A phenylalanine at the very end of the chain marks this site on the target, a DUF38 domain-containing protein from Caenorhabditis. It closes a leucine-rich tail that follows a largely hydrophobic helix, next to strands bearing charged and nonpolar side chains.

Target sequence: MRVFNESEAFGILKMMDSKFLENIEIENSTCEKYILQMGEICNLEQWKNAKVAEIYRFDIWSPAIFSNFEKSKGYCIDLAPEDVVLLKEKFLANPNFKKCKIHYQRLENGVFEAIGENPRIWSDDYGEKRIWLLDTVDPDKILRIEHSEEQILTFSMEKNIFKILETLDLF

Starting design, a three-helix minibinder of 78 residues: SLQRLLSRLKTQAREFALNEGDEKLAARLEKKMKKTIRQIRRELGSEHAEDELDVQIFLDFVKRKARRKLAAARAAAQ

A model of the two together, with the target as the first chain:
Amino acid sequence: MRVFNESEAFGILKMMDSKFLENIEIENSTCEKYILQMGEICNLEQWKNAKVAEIYRFDIWSPAIFSNFEKSKGYCIDLAPEDVVLLKEKFLANPNFKKCKIHYQRLENGVFEAIGENPRIWSDDYGEKRIWLLDTVDPDKILRIEHSEEQILTFSMEKNIFKILETLDLF
Amino acid sequence: SLQRLLSRLKTQAREFALNEGDEKLAARLEKKMKKTIRQIRRELGSEHAEDELDVQIFLDFVKRKARRKLAAARAAAQ
Repeated sequence: MRVFNESEAFGILKMMDSKFLENIEIENSTCEKYILQMGEICNLEQWKNAKVAEIYRFDIWSPAIFSNFEKSKGYCIDLAPEDVVLLKEKFLANPNFKKCKIHYQRLENGVFEAIGENPRIWSDDYGEKRIWLLDTVDPDKILRIEHSEEQILTFSMEKNIFKILETLDLF
Repeated sequence: SLQRLLSRLKTQAREFALNEGDEKLAARLEKKMKKTIRQIRRELGSEHAEDELDVQIFLDFVKRKARRKLAAARAAAQ
């Protein structure tokens, strides 16, 4: 849906049938920057029951609103370590999780430490990239967390290739 | 198929570990292993199959496994 403000997004979303609504897309149709508060929208059954949530051309205060989706994308002002810990824990435990992509304006201290230890780091002419690969409750899956200097943090659920590679009978 | 790719990676990893002292051959085998790893990831449906950092992570894993297994095999033969 394309909307002018949060009140319009709430009104449209509230009218939708929550049983059949799987994908929520909220796009700012104006040229003005606007921060969604998300208090009323997050309480809607339509929001709680959706599988996919994407927010474009609006900023949000906290990416924690994406903790229960299969797929999500959004733009936050501050990326805080406590939000990242919540998201990581929810995604590690969620058998249906697929992907969450978060663009941020400011990165608070301690975010990388909150994600985990020993990231793989790669640098080129375009900047640094960090990748964490974390075990999940499902041994056939691994959570991939990527940070890029383009101010993007991406969570992706992948098939656990390490488990497959361990089956190689070398020697 | 996935099984054929895994068999290919197995052979490449054995050859890498046995020939690590030959710098040119080891480099060629690394390139072959990277290609096979990308193919395996594509077979598994990964969106990041071509990502260089991902490929390097899995290459390092295979290399470590091959070295460890070769050392164990040599110790058992003594």

Residues numbered above 78 belong to the target, and all others named here to the binder. Every structure and outcome comes from computation, not from an assay. Each variant is built on the baseline, the best design so far.

Introducing L44I+D54Q is predicted to lower binding sharply. In the baseline, Leu44 on helix 2 rests against the target's Lys159, Ile161 and Ile164, while Asp54 on helix 3 forms a salt bridge with Arg144. Glutamine lacks that charge, a plausible cost, but the variant cannot be placed reliably and neither swap is isolated.

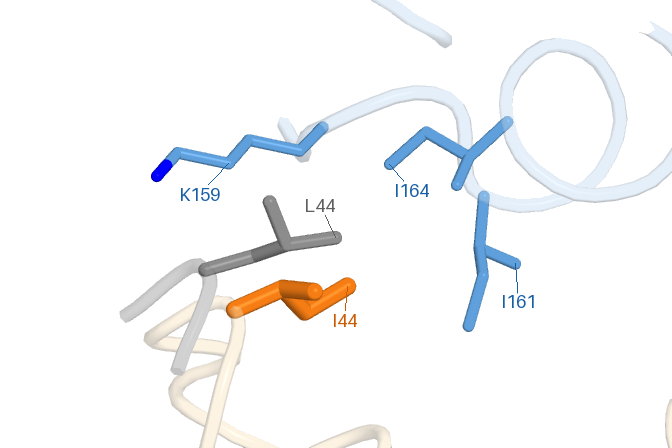
L44I beside target Lys159, Ile161 and Ile164, with the old side chain gray, the new one orange and the target's residues blue. The close-ups each come from a single predicted structure, whose polar contacts are dashed; the description keeps to bonds found in a majority of the models.

Due to F58W, the modelled interaction is severely undermined. Phe58 on helix 3 sits against the target's Ile161 and Phe162. The larger indole may not fit these surroundings, though there is no dependable structure to confirm it.

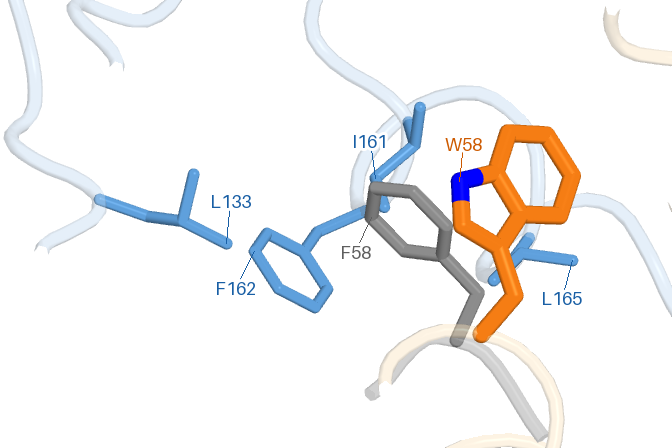
F58W beside target Leu133, Ile161, Phe162 and Leu165.

With M33I+A73R, the binder is expected to rank alongside the baseline. Position 33 on helix 2 makes no lasting contact either way. Arg73 on helix 3 leans on the target's Phe171, which alanine only grazed, but Ala17 loses its contact with that ring. Neither swap is kept.

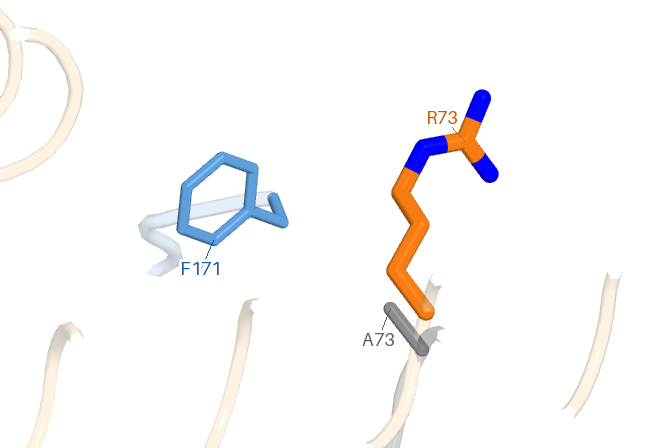
A73R beside target Phe171.

In the H48Y variant, predicted recognition of the target is improved. This loop position keeps its contact with Arg144 and its hydrogen bond to Ser156, and now also lies against Ser156 and Glu158. The larger ring probably covers the strands better while still offering a polar group. This becomes the baseline.

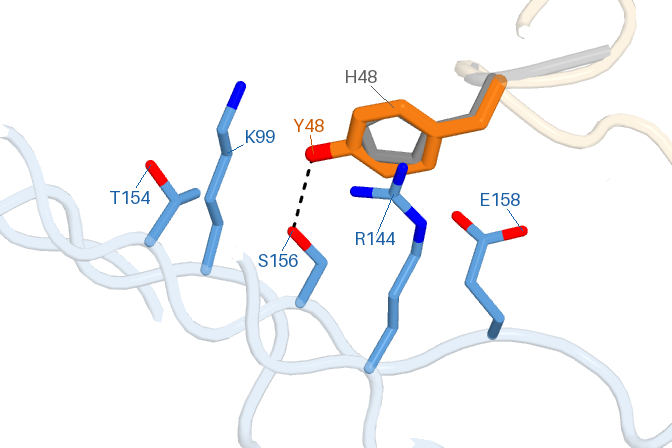
H48Y beside target Arg144, Ser156 and Glu158.

Introducing L53E is expected to lower binding. Leu53, early in helix 3, touches the target's Arg120, Trp122, Lys129 and Ile131. Glutamate keeps Trp122 and Ile131 and pairs with Lys129, but Asp51 loses its own bridge to that lysine. The swap seems to put charge on a nonpolar patch merely to trade salt bridges.

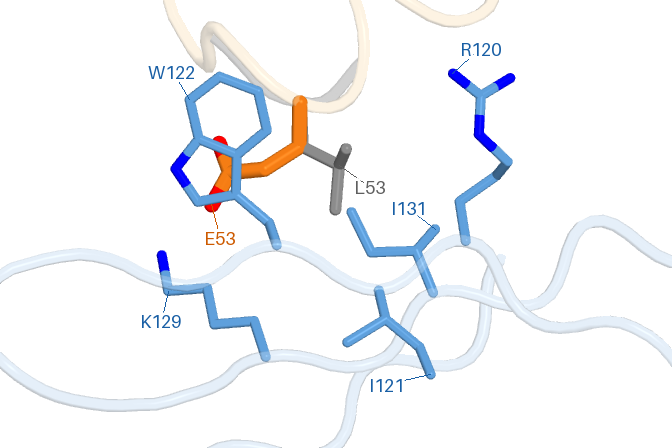
L53E beside target Arg120, Trp122, Lys129 and Ile131.

Due to K32Q+L53P+K69G, the computed interaction is reinforced, and all three swaps carry forward. Pro53 retains only Trp122 and Ile131, Gly69 gives up most of the lysine's contact with Leu170 and Phe171, and position 32 stays off the interface. The contacts do not explain the gain. Proline is nonpolar and often suits the start of a helix, but its share is unknown.

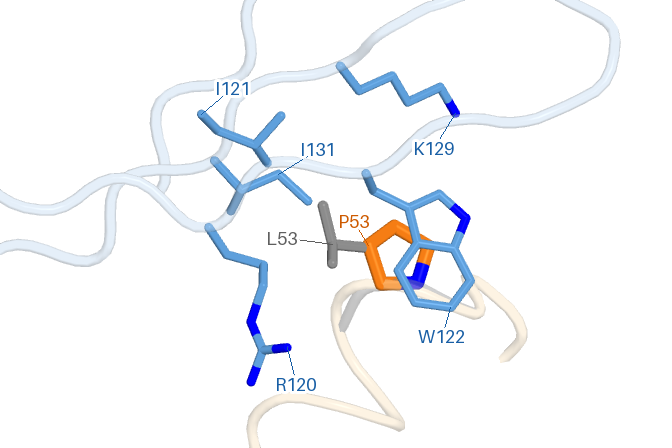
L53P beside target Arg120, Trp122, Lys129 and Ile131.

With E15S+I37L+S46N, the binder is predicted to rank below the baseline. Position 15 makes no steady contact, and Leu37 on helix 2 newly reaches the target's Leu165. In the loop, Asn46 replaces serine's hydrogen bond to Glu158 with one to the Lys159 backbone, which Leu44 also bonds to, while Tyr48 loses its packing against Ser156. A shifted loop may outweigh the new contacts.

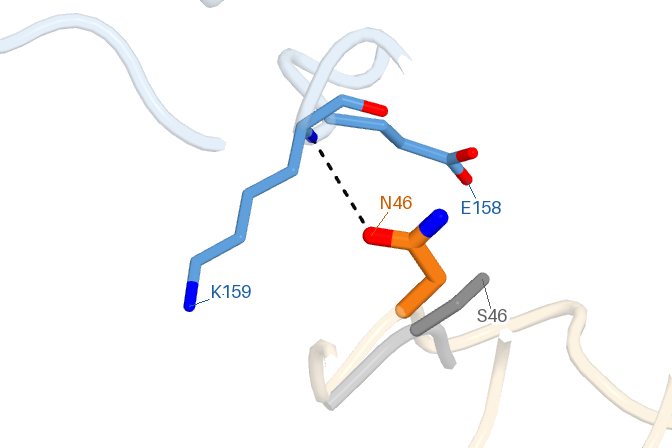
S46N beside target Glu158 and Lys159.

In the D51Y+L70V variant, modelled recognition is far poorer, and no reliable complex emerges. In the baseline, the loop's Asp51 pairs with the target's Arg144, despite lying near Glu146, and Leu70 on helix 3 meets Phe171. Replacing the charge with a bulky ring could hurt, as could shortening the leucine.

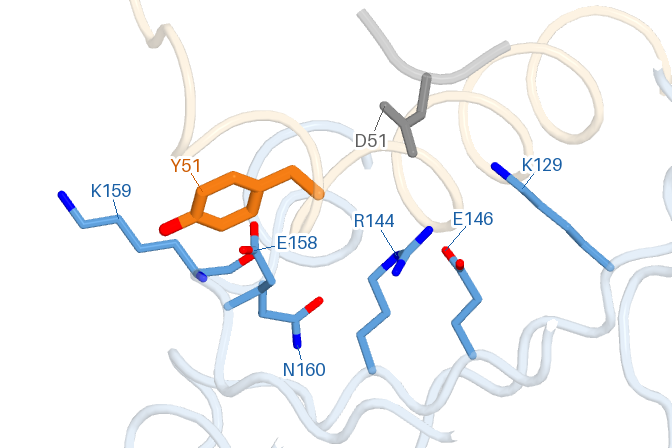
D51Y laid onto the earlier design's pose, near target Lys129, Arg144 and Glu146.

Introducing R41A+F58W is predicted to raise binding, and both swaps join the baseline. Trp58 keeps the target's Ile161 and Phe162 and exchanges Leu133 for Leu165. Ala41 on helix 2 only brushes Ile161, where arginine rested, and the loop loses its links from Ser46 to Glu158 and from Glu47 to Lys99. Since F58W alone fared badly, trimming Arg41 may make room for the indole, although other swaps have also accumulated since then.

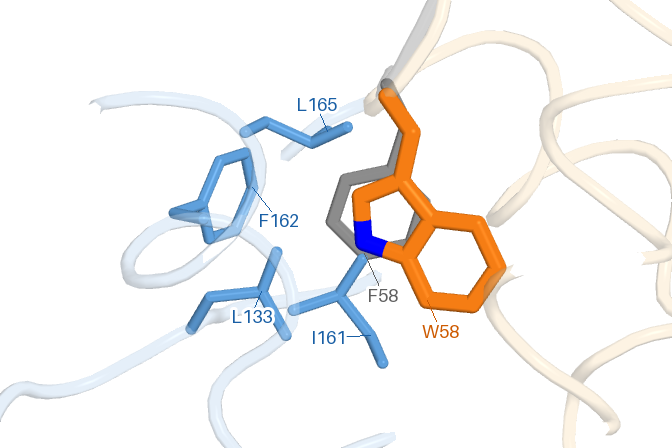
F58W beside target Leu133, Ile161, Phe162 and Leu165.

Due to Y48H+P53I+W58A, the predicted interaction is undermined. His48 hydrogen-bonds to Glu158 and leaves Ser156, Ile53 adds contact with Arg120, and Ala58 scarcely reaches the target helix that tryptophan covered. Losing the two large rings probably costs more than isoleucine can return.

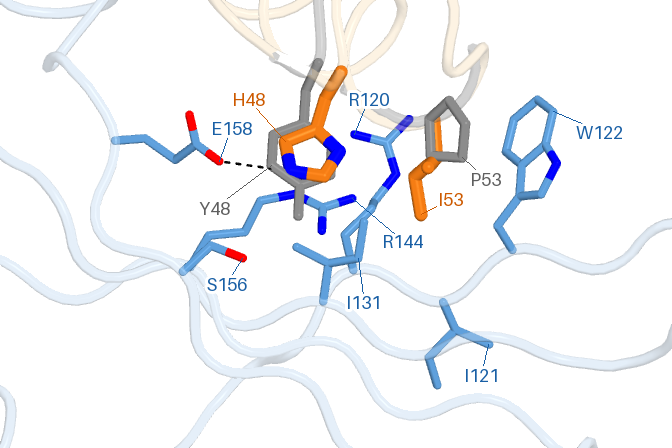
Y48H+P53I beside target Arg120, Trp122, Ile131, Arg144, Ser156 and Glu158.

With S46N alone, the binder is expected to rank far below the baseline. Serine here only skims Glu158 and Ile161, and asparagine does little more at Glu158 and Lys159. Meanwhile Leu44 comes away from the target's Ile164 and Tyr48 from Arg144, suggesting that the larger residue unsettles its neighbours.

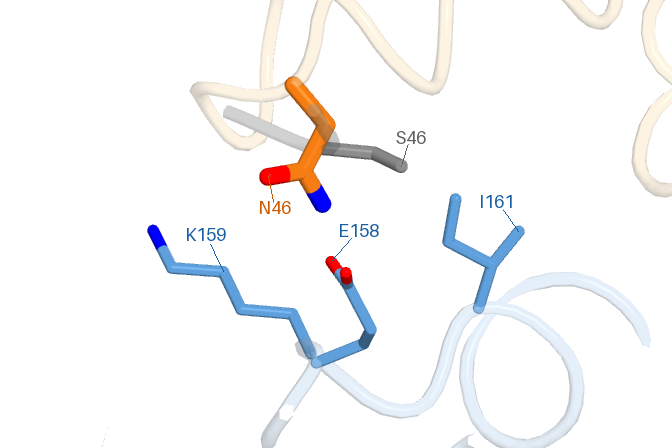
S46N beside target Glu158, Lys159 and Ile161.

In the K10Y variant, computed recognition is about equal to the baseline's. This helix 1 position stays against the target's Leu170 but loses Asp169, including a backbone hydrogen bond. Changes elsewhere may balance out: Arg14 releases Leu170 and Asp51 releases Arg144, while Glu47 regains Lys99 and Val62 reaches Leu168. Lys10 stays.

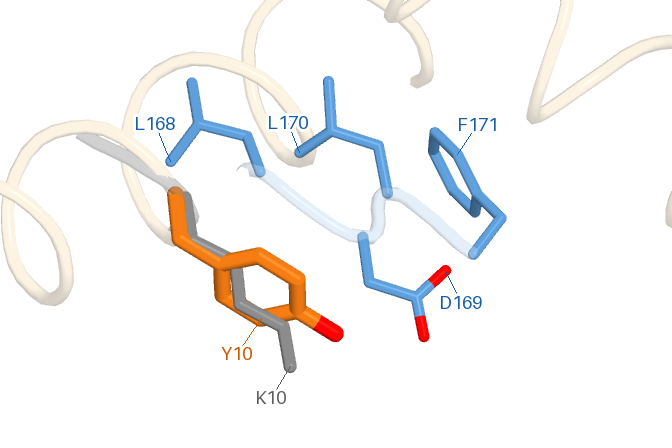
K10Y beside target Leu168, Asp169, Leu170 and Phe171.

Introducing Q39R is predicted to leave binding intact. Neither side chain at this helix 2 position steadily touches the target, so the added charge presumably has little to act on. The baseline is unchanged.

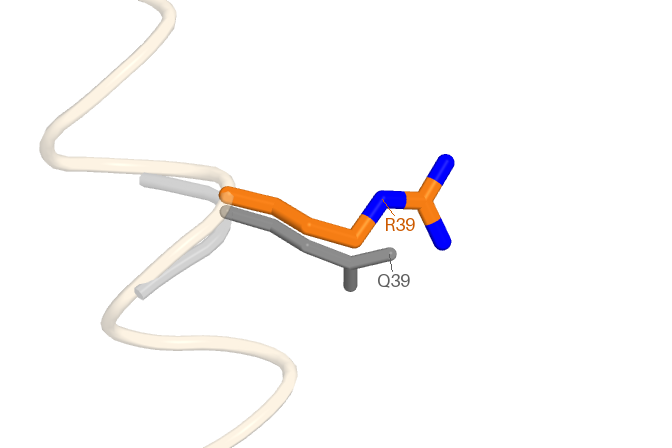
Q39R, with no target residue near enough to draw.

Due to L44A+S46N+L70Y, the modelled interaction is reinforced, making this the baseline. Ala44 largely withdraws from Ile161 and Ile164, while Asn46 settles against Glu158 and Ile161 and hydrogen-bonds to the Lys159 backbone. Tyr70 keeps leucine's contact with Phe171, and Asp51 loses its bridge to Arg144. Both earlier Asn46 variants had Leu44, so alanine may give the loop room, though Tyr70 could also contribute.

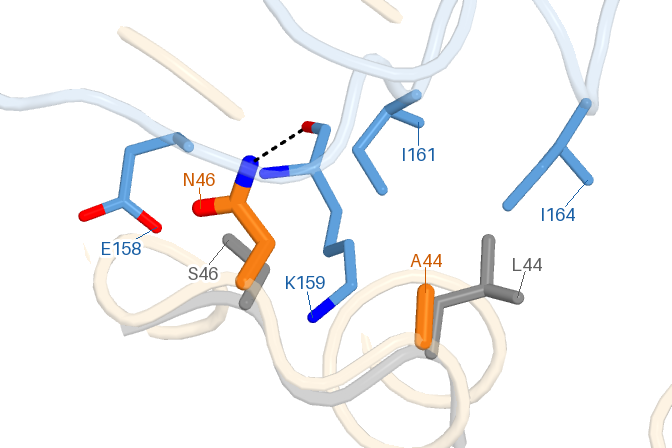
L44A+S46N beside target Glu158, Lys159, Ile161 and Ile164.

With K10E+A44L+W58Y, the binder is predicted to rank far below the baseline. Glu10 keeps the backbone bond to the target's Asp169 but brings a negative charge near it. Leu44 returns to Ile161 and Ile164, Tyr58 touches the same residues as tryptophan, and Tyr48 loses its hydrogen bond to Ser156. This again fits a conflict between Leu44 and Asn46, without singling it out.

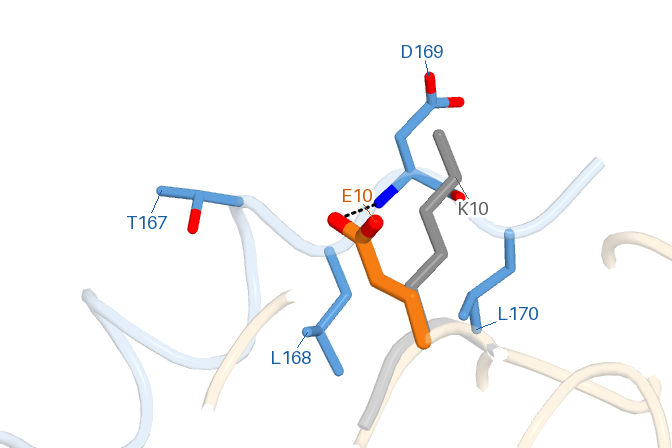
K10E beside target Thr167, Leu168, Asp169 and Leu170.

The best design overall carries K32Q+R41A+L44A+S46N+H48Y+L53P+F58W+K69G+L70Y. Its predicted binding ranks far above the start's, and its interface is modelled with confidence.

Final sequence: SLQRLLSRLKTQAREFALNEGDEKLAARLEKQMKKTIRQIAREAGNEYAEDEPDVQIWLDFVKRKARRGYAAARAAAQ

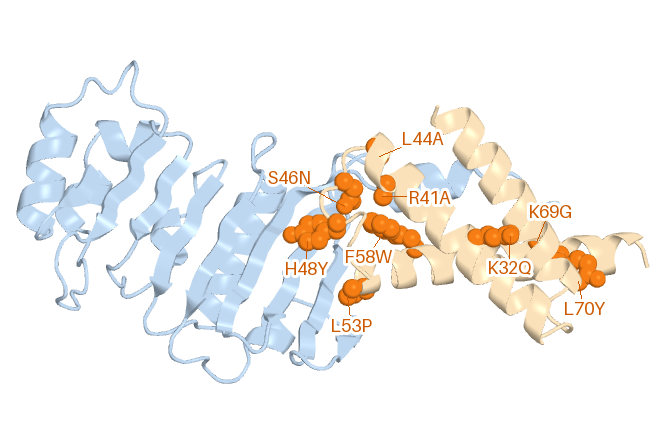
The whole final complex, with the target pale blue, the binder pale orange and side chains that differ from the start as orange spheres.

The predictions favor a hydrophobic face on helix 3, with Ile57, Trp58, Phe61 and Val62 covering the target's Ile161, Phe162 and Leu165. The target's tail is met by nonpolar Leu6, Leu9, Ala13 and Leu18 and by Tyr70, while Lys10 and Lys65 hydrogen-bond to its backbone. Over the strands, the favored design has tyrosine at 48 reaching Ser156, a nonpolar residue such as proline at 53 against Trp122 and Ile131, and aspartates at 54 and 60 pairing with Arg144 and Arg120. Many of these positions are never varied, so their roles rest on modelled contacts alone.

Near the target's Ile161, size appears to work in combination: Trp58 is favored alongside Ala41, and Asn46 alongside Ala44. The predictions argue against either larger residue without its small partner, against glutamate at 53 and, less certainly, against removing the acids at 51 and 54 or shrinking the rings at 48 and 58.